The target is subunit B of 3-oxoadipate CoA-transferase from Burkholderiales.

Target sequence: MTEHIRLNREQIARLVANSLPDGAYVNLGIGMPTSVADYLPPDREIILHSENGILGMGRSAINDEIDTDIINASRKPIVLLQGASITEHTNSFAMMRGGHLDYSILGGFQVAENGDLANWITDAPDAIAAIGGAMDLAVGAKQVLVMMEHTTKTGEAKLLHHCTYPLTGAGVVDYVYTDLAIIQVCAGRFIIRAMVQGLTQQQLQGLSEATLHMDGPCQTIRTDSAGQPYLD

Starting minibinder: MKELVKYVLELLKEGLTAKEILEKLVEYFDTLQLEFGKEFSDEEAVYYKNLRSLKSLSEREGVVTPEEIEEFIEKFVKEVLARQ

Predicted structure:
Amino acid sequence: MTEHIRLNREQIARLVANSLPDGAYVNLGIGMPTSVADYLPPDREIILHSENGILGMGRSAINDEIDTDIINASRKPIVLLQGASITEHTNSFAMMRGGHLDYSILGGFQVAENGDLANWITDAPDAIAAIGGAMDLAVGAKQVLVMMEHTTKTGEAKLLHHCTYPLTGAGVVDYVYTDLAIIQVCAGRFIIRAMVQGLTQQQLQGLSEATLHMDGPCQTIRTDSAGQPYLD
Amino acid sequence: MKELVKYVLELLKEGLTAKEILEKLVEYFDTLQLEFGKEFSDEEAVYYKNLRSLKSLSEREGVVTPEEIEEFIEKFVKEVLARQ
């Protein structure tokens, strides 16, 4: 039997980075999303935002590039891109709330078929109490992309009928990038848009609680000889 | 957005509830995206996202009242008409 491939976190981040069009205004959440900055295509101008108000964040800093006053949302040192600016925290939030963001890229624990997101385990109040803040960040972007592993380490599904953890966002998710697939969330459905080489729809469905649909084209995620992912 | 306001007004003439109108508005955008491949303007994309969020919240018991849904839809209509 032929086994399928499985993407590592850097490969997922590269797929997400490659999906961002030239000139996009993008928010990077904490966790897995922070590494997207490291893989942005050099021929594109991606304007990155963070909770720190940094515009134009670049790749993670190394050694003599480290400036401890400039950190990403995960508190890692970063290298500013040419033309980057440090803005006031208020201006960055105003851009998010005013619909200037093209993408918000977030981590996730659970995603439901209606687009609900639970992106961390917290004692925070139910979705109603948190909606103003979380909704402003997620809803202020035209597209919300979630990066996560397809299942938990014990093999439990993370693509669900309903989230079981408190919501971080209600109905906001547009795409989920996992180590196995790219899933569109639309019209109350999960739609498979890409799957890793060697994986069948039946196998992917077995790892998901909610029904996965194959409406329209589905690409194959392959890796080249250097291990870099691409869509075929 | 002008076409969307006309649609809302037609639905109001049919006597639909605010929740029913909300569901129709989400369906309107879903269809444009999936079936027609429309790329939305910044304003359309934000409004669509807000409608999806409100629909999700309206399906949870005790989270959103019918009056809050009405206010959201009315505010939208007023904002679009004010830009005419």

All structures and binding outcomes here were computed, and none was measured.

## Round 1: Leu4 and Tyr48

With methionine in place of the binder's Leu4 and phenylalanine in place of Tyr48, predicted binding fell below that of the starting sequence, which remained the working design. Position 4, in helix 1, made no steady target contact either way. Tyr48, in helix 3, had grazed the target's Cys186, and phenylalanine did not. So faint a contact hardly explained the decline.

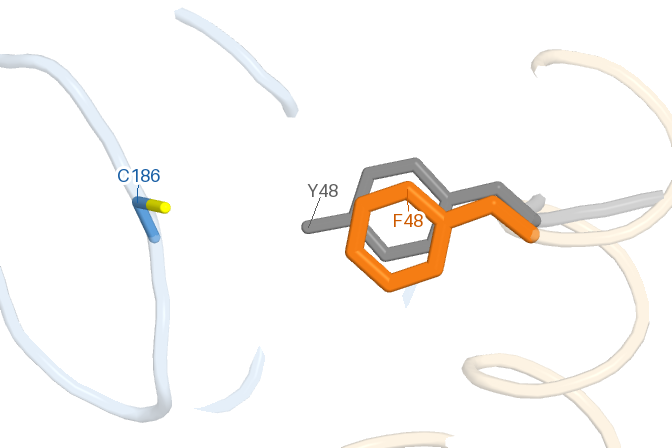
Phenylalanine in place of Tyr48 with target Cys186, showing the old side chain in gray, the new in orange and the target in blue. In every panel, a dashed line is a polar contact in that particular model; the discussion ignores those that don't recur across predictions.

## Round 2: Gln33 and Arg60

After tyrosine went in place of Gln33 and phenylalanine in place of Arg60, modelled binding dropped sharply, with no reliable docking. Gln33, in helix 2, had only brushed the target. Arg60, in a loop, had lain against the target's Leu167 and formed a salt bridge with Asp116, a pairing phenylalanine could not offer. Either replacement may have been responsible, and neither was kept.

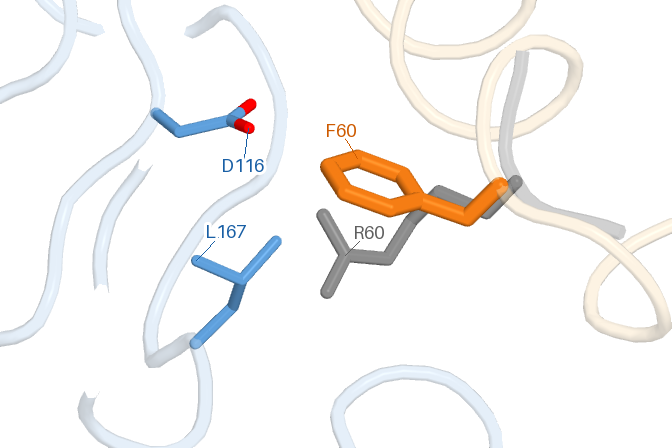
Phenylalanine in place of Arg60, overlaid on the earlier pose, with target Asp116 and Leu167.

## Round 3: Asp30 and Arg52

Given tryptophan in place of Asp30 and tyrosine in place of Arg52, recognition was predicted to deteriorate badly, and the pair was dropped. No dependable pose emerged. Asp30, in helix 2, had rested on the target's Ala187. Arg52, in helix 3, had hydrogen-bonded to the target backbone at Gly171 and Val173 and formed a salt bridge with Asp174. Tyrosine lacks the charge and the multiple donors for that network.

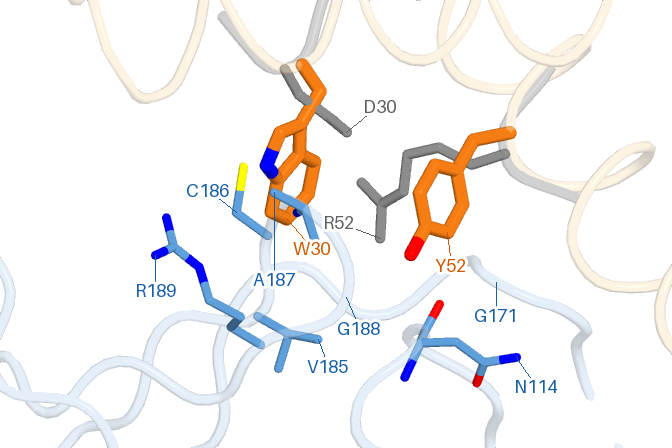
Tyrosine in place of Arg52 and tryptophan in place of Asp30, overlaid on the earlier pose, with target Gly171, Cys186 and Ala187.

## Round 4: Asp30 and Leu34

Swapped into the working design, glutamine in place of Asp30 and glutamate in place of Leu34 severely impaired predicted binding and were discarded. The binder's placement became uncertain. Leu34, in helix 2, had packed against the target's Cys186, so a charge at this nonpolar contact was a plausible cause.

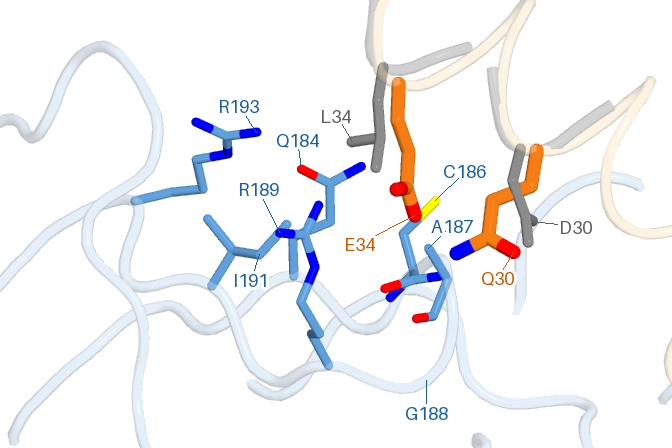
Glutamate in place of Leu34 and glutamine in place of Asp30, overlaid on the earlier pose, with target Cys186, Ala187 and Ile191.

## Round 5: Arg52 and Ser53

Valine in place of Arg52 and alanine in place of Ser53 were expected to weaken binding greatly, and were not retained. No convincing complex formed. Ser53 had hydrogen-bonded to the backbone of the target's Ala170, so both replacements removed side chains that had engaged the same target loop.

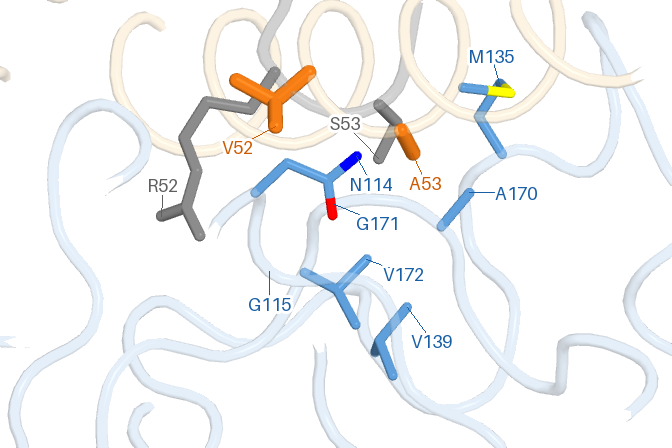
Valine in place of Arg52 and alanine in place of Ser53, with target Ala170, Gly171 and Val172.

## Round 6: Ala45 and Asn50

The binder bearing glycine in place of Ala45 and glutamine in place of Asn50 was predicted to hold the target better, and became the working design. Both sites lay in helix 3. Alanine had packed against the target's Lys142, which glycine merely grazed. Asparagine had brushed the target's Met135 and Val139, while the longer glutamine brushed Leu137 and Val139. These light contacts did not account for the gain.

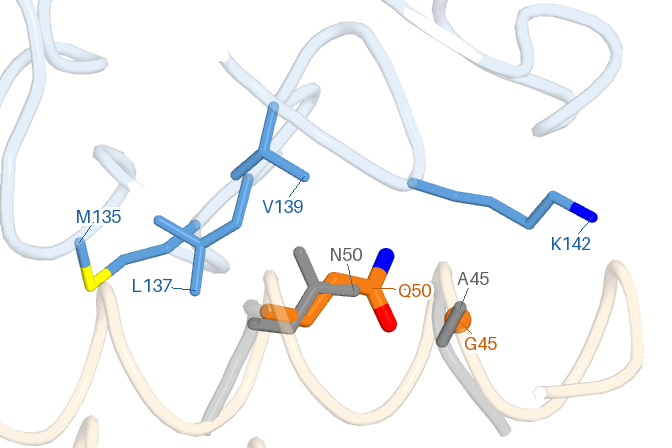
Glutamine in place of Asn50 and glycine in place of Ala45, with target Met135, Leu137, Val139 and Lys142.

## Round 7: Arg52 and Glu68

For methionine in place of Arg52 and leucine in place of Glu68, the prediction was much weaker binding, so the working design stood. The pose was unreliable. Glu68, in helix 4, had only skimmed the target's Ile131, Gly132 and Gly133. Methionine offered much of arginine's reach without its charge or donors, suggesting that length alone was insufficient.

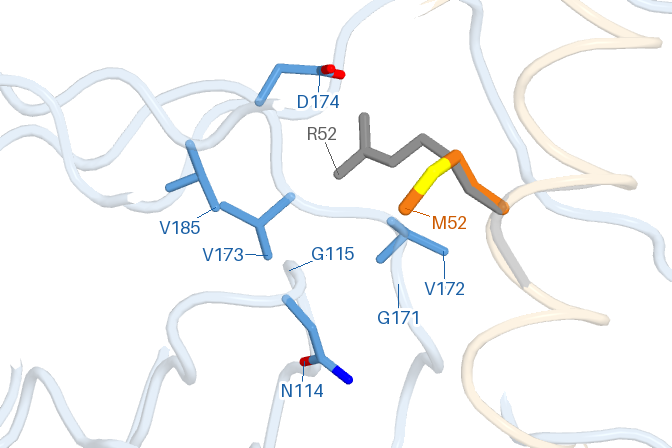
Methionine in place of Arg52, overlaid on the earlier pose, with target Gly171, Val173 and Asp174.

## Round 8: Arg52 and Arg60

With threonine in place of Arg52 and aspartate in place of Arg60, modelled binding moved steeply downward, and both were set aside. No clear docking survived. Threonine was probably too short to reach Arg52's partners. Arg60, by now only packing on the target's Leu167, gave way to an acid that may have been unwelcome near the target's Asp116.

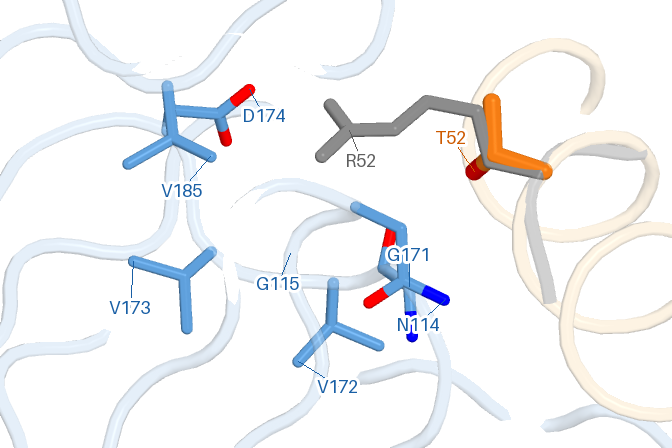
Threonine in place of Arg52, overlaid on the earlier pose, with target Gly171, Val173 and Asp174.

## Round 9: Lys49 and Arg52

Once tryptophan stood in place of Lys49 and serine in place of Arg52, predicted recognition deteriorated heavily, leaving the working design unchanged. The complex could not be placed with confidence. Lys49, in helix 3, had packed on the target's Val139 and Val172, hydrogen-bonded to the backbone at Lys142 and Val172, and paired with Asp174. That target aspartate thus lost both its positive partners.

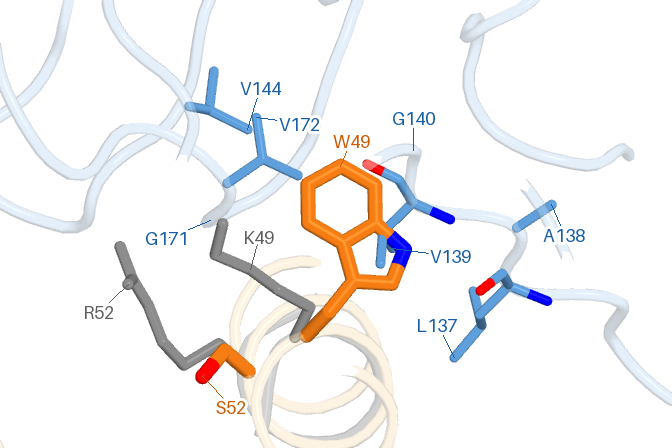
Tryptophan in place of Lys49 and serine in place of Arg52, overlaid on the earlier pose, with target Val139, Gly171 and Val172.

## Round 10: Gln33 and Leu57

Introducing glutamate in place of Gln33 and isoleucine in place of Leu57 strongly impaired predicted binding, and neither was kept. Gln33 had packed on the target's Cys186; glutamate hydrogen-bonded to Gln184 but sat close to the like-charged Asp174. In helix 3, isoleucine traded leucine's contacts with the target's Met135 and Ala170 for Ile128, Ile131 and Ala134. The binder's Leu34, Gln50 and Leu54 also gained packing, but repulsion or the shifted fit may have outweighed it.

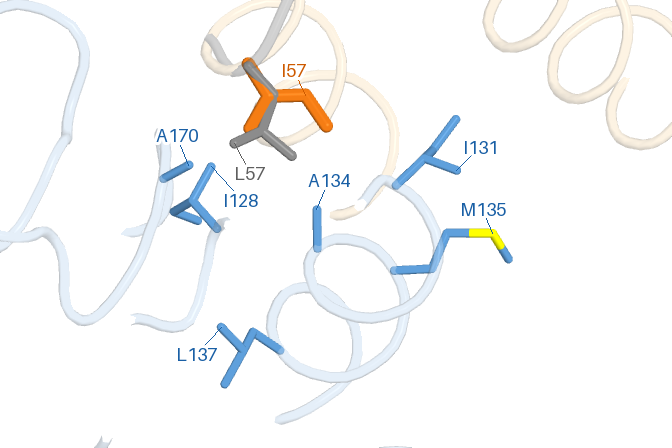
Isoleucine in place of Leu57, with target Ile128, Ile131, Ala134, Met135 and Ala170.

## Round 11: Leu34 and Arg52

Isoleucine in place of Leu34 and glutamate in place of Arg52 were expected to weaken binding drastically, and were discarded. No trustworthy pose remained. Isoleucine preserved the nonpolar character that had suited the target's Cys186, whereas glutamate reversed the charge facing its Asp174, making that the likelier cause.

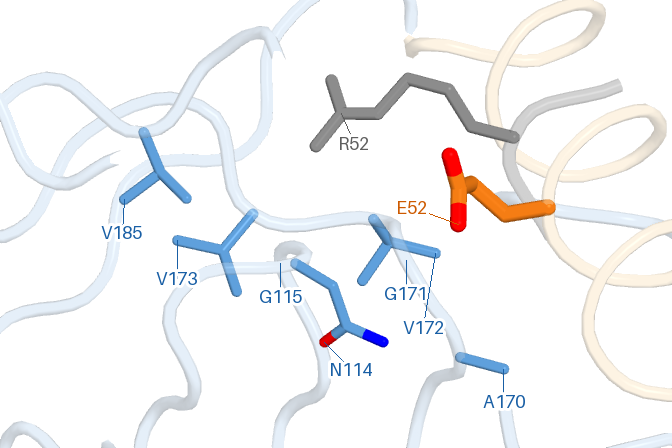
Glutamate in place of Arg52, overlaid on the earlier pose, with target Gly171, Val172 and Val173.

## Round 12: Leu54 and Val63

The binder carrying tyrosine in place of Leu54 and alanine in place of Val63 was predicted to bind about as well as the working design, which stayed. Leu54, in helix 3, had grazed the target's Leu137; tyrosine hydrogen-bonded to the backbone of Gly132. Loop position 63 shifted its faint contact from the target's Ile131 to Ile128. The binder's Gln33 also gained a hydrogen bond to the target's Asp174, yet the added bonds brought no evident net benefit.

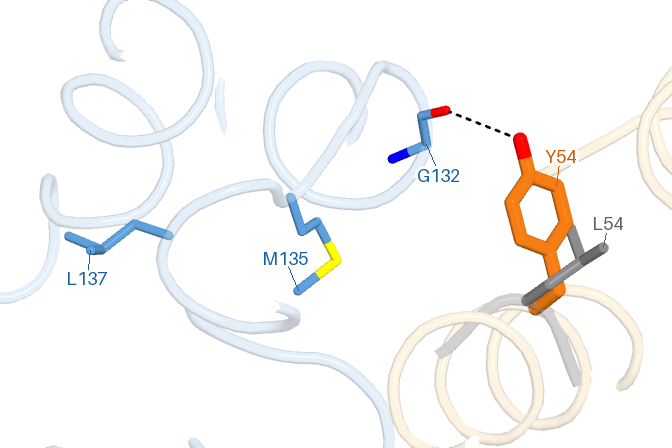
Tyrosine in place of Leu54, with target Gly132, Met135 and Leu137.

## Round 13: Lys38 and Arg83

For tyrosine in place of Lys38 and alanine in place of Arg83, the prediction was improved binding, and this became the working design. Neither position 38, in a loop, nor 83, in helix 4, contacted the target steadily before or after. Elsewhere, the binder's Gln33 gained hydrogen bonds to the target's Gln143 and Asp174, and its Phe40 backbone bonded to the target's Lys142. The effect was presumably indirect and could not be assigned to either replacement.

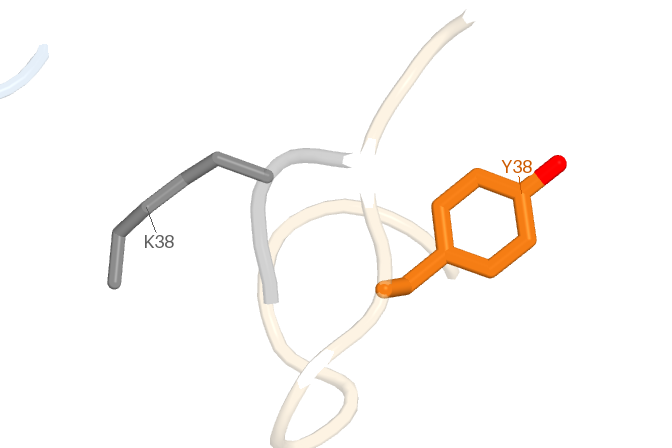
Tyrosine in place of Lys38, with the old binder overlaid on the new pose and no target residue near enough to draw.

## Round 14: Leu34 and Asp42

After isoleucine went in place of Leu34 and lysine in place of Asp42, modelled binding fell steeply, and the pair was dropped. Isoleucine kept contact with the target's Cys186 and added Ile191. Asp42, in helix 3, had formed a salt bridge with the target's Lys142 despite lying near Asp102. Lysine paired with Asp102 instead, and packed on and hydrogen-bonded to the target's His100. Meanwhile the binder's Gln33 lost its bonds to the target's Gln143 and Asp174, so the new contacts apparently came at the expense of more useful ones.

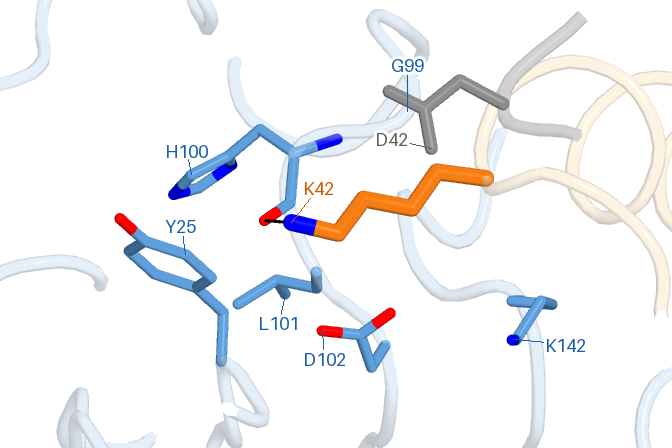
Lysine in place of Asp42, with target His100, Asp102 and Lys142.

## Round 15: Asp30 and Arg52

With tryptophan in place of Asp30 and tyrosine in place of Arg52, now in the newer working design, recognition was again predicted to deteriorate badly, and neither was kept. No credible pose was found. Asp30 had been resting on the target's Cys186 and Ala187, and the bonds gained elsewhere since round 3 evidently could not compensate for losing it and Arg52 together.

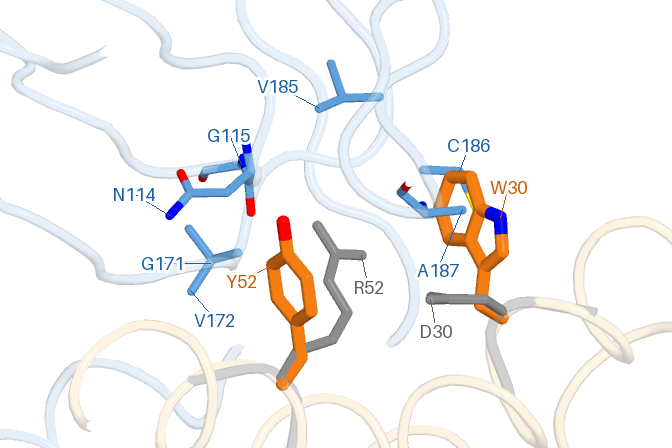
Tyrosine in place of Arg52 and tryptophan in place of Asp30, overlaid on the earlier pose, with target Gly171, Cys186 and Ala187.

## The final design

The best design came from round 13 and carried Tyr38, Gly45, Gln50 and Ala83. It was predicted to bind far better than the start, with a confidently modelled interface.

Final sequence: MKELVKYVLELLKEGLTAKEILEKLVEYFDTLQLEFGYEFSDEEGVYYKQLRSLKSLSEREGVVTPEEIEEFIEKFVKEVLAAQ

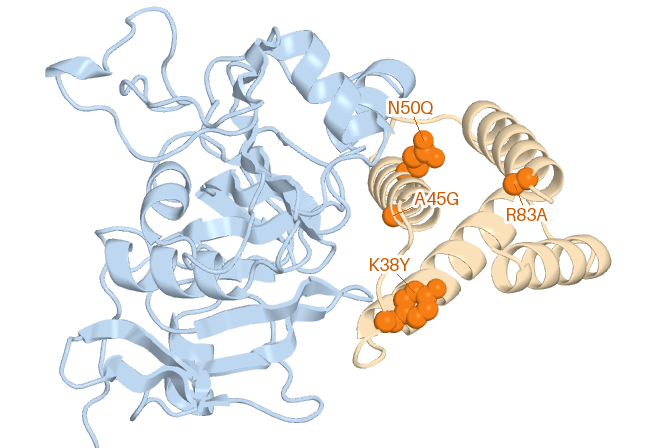
The final complex, with the target pale blue, the binder pale orange and the side chains that differ from the start as orange spheres.

The predictions favored a binder that met the target's Asp174 with positive charge from Lys49 and Arg52 and a neutral amide from Gln33. Arg52 also bonded to the neighboring target backbone, and every variant lacking it lost its pose, although it was never replaced alone. The binder's small hydroxyl side chains, Ser53 and Ser56, suited the target's Ala170 backbone and Asp116 respectively, and its acidic Asp42 suited the target's Lys142.

Around this polar center, the favored design packed Leu34 and Asp30 on the target's Cys186, Leu57 on its Ala170, Arg60 on its Leu167, and Gln50, Leu54, Glu68 and Phe72 on its Ile131 and Met135 patch. With the caution that all replacements came in pairs, the predictions argued against removing Arg52, putting acids at binder positions 33 or 34, reversing the charge at 42, or treating extra contacts as a gain in themselves.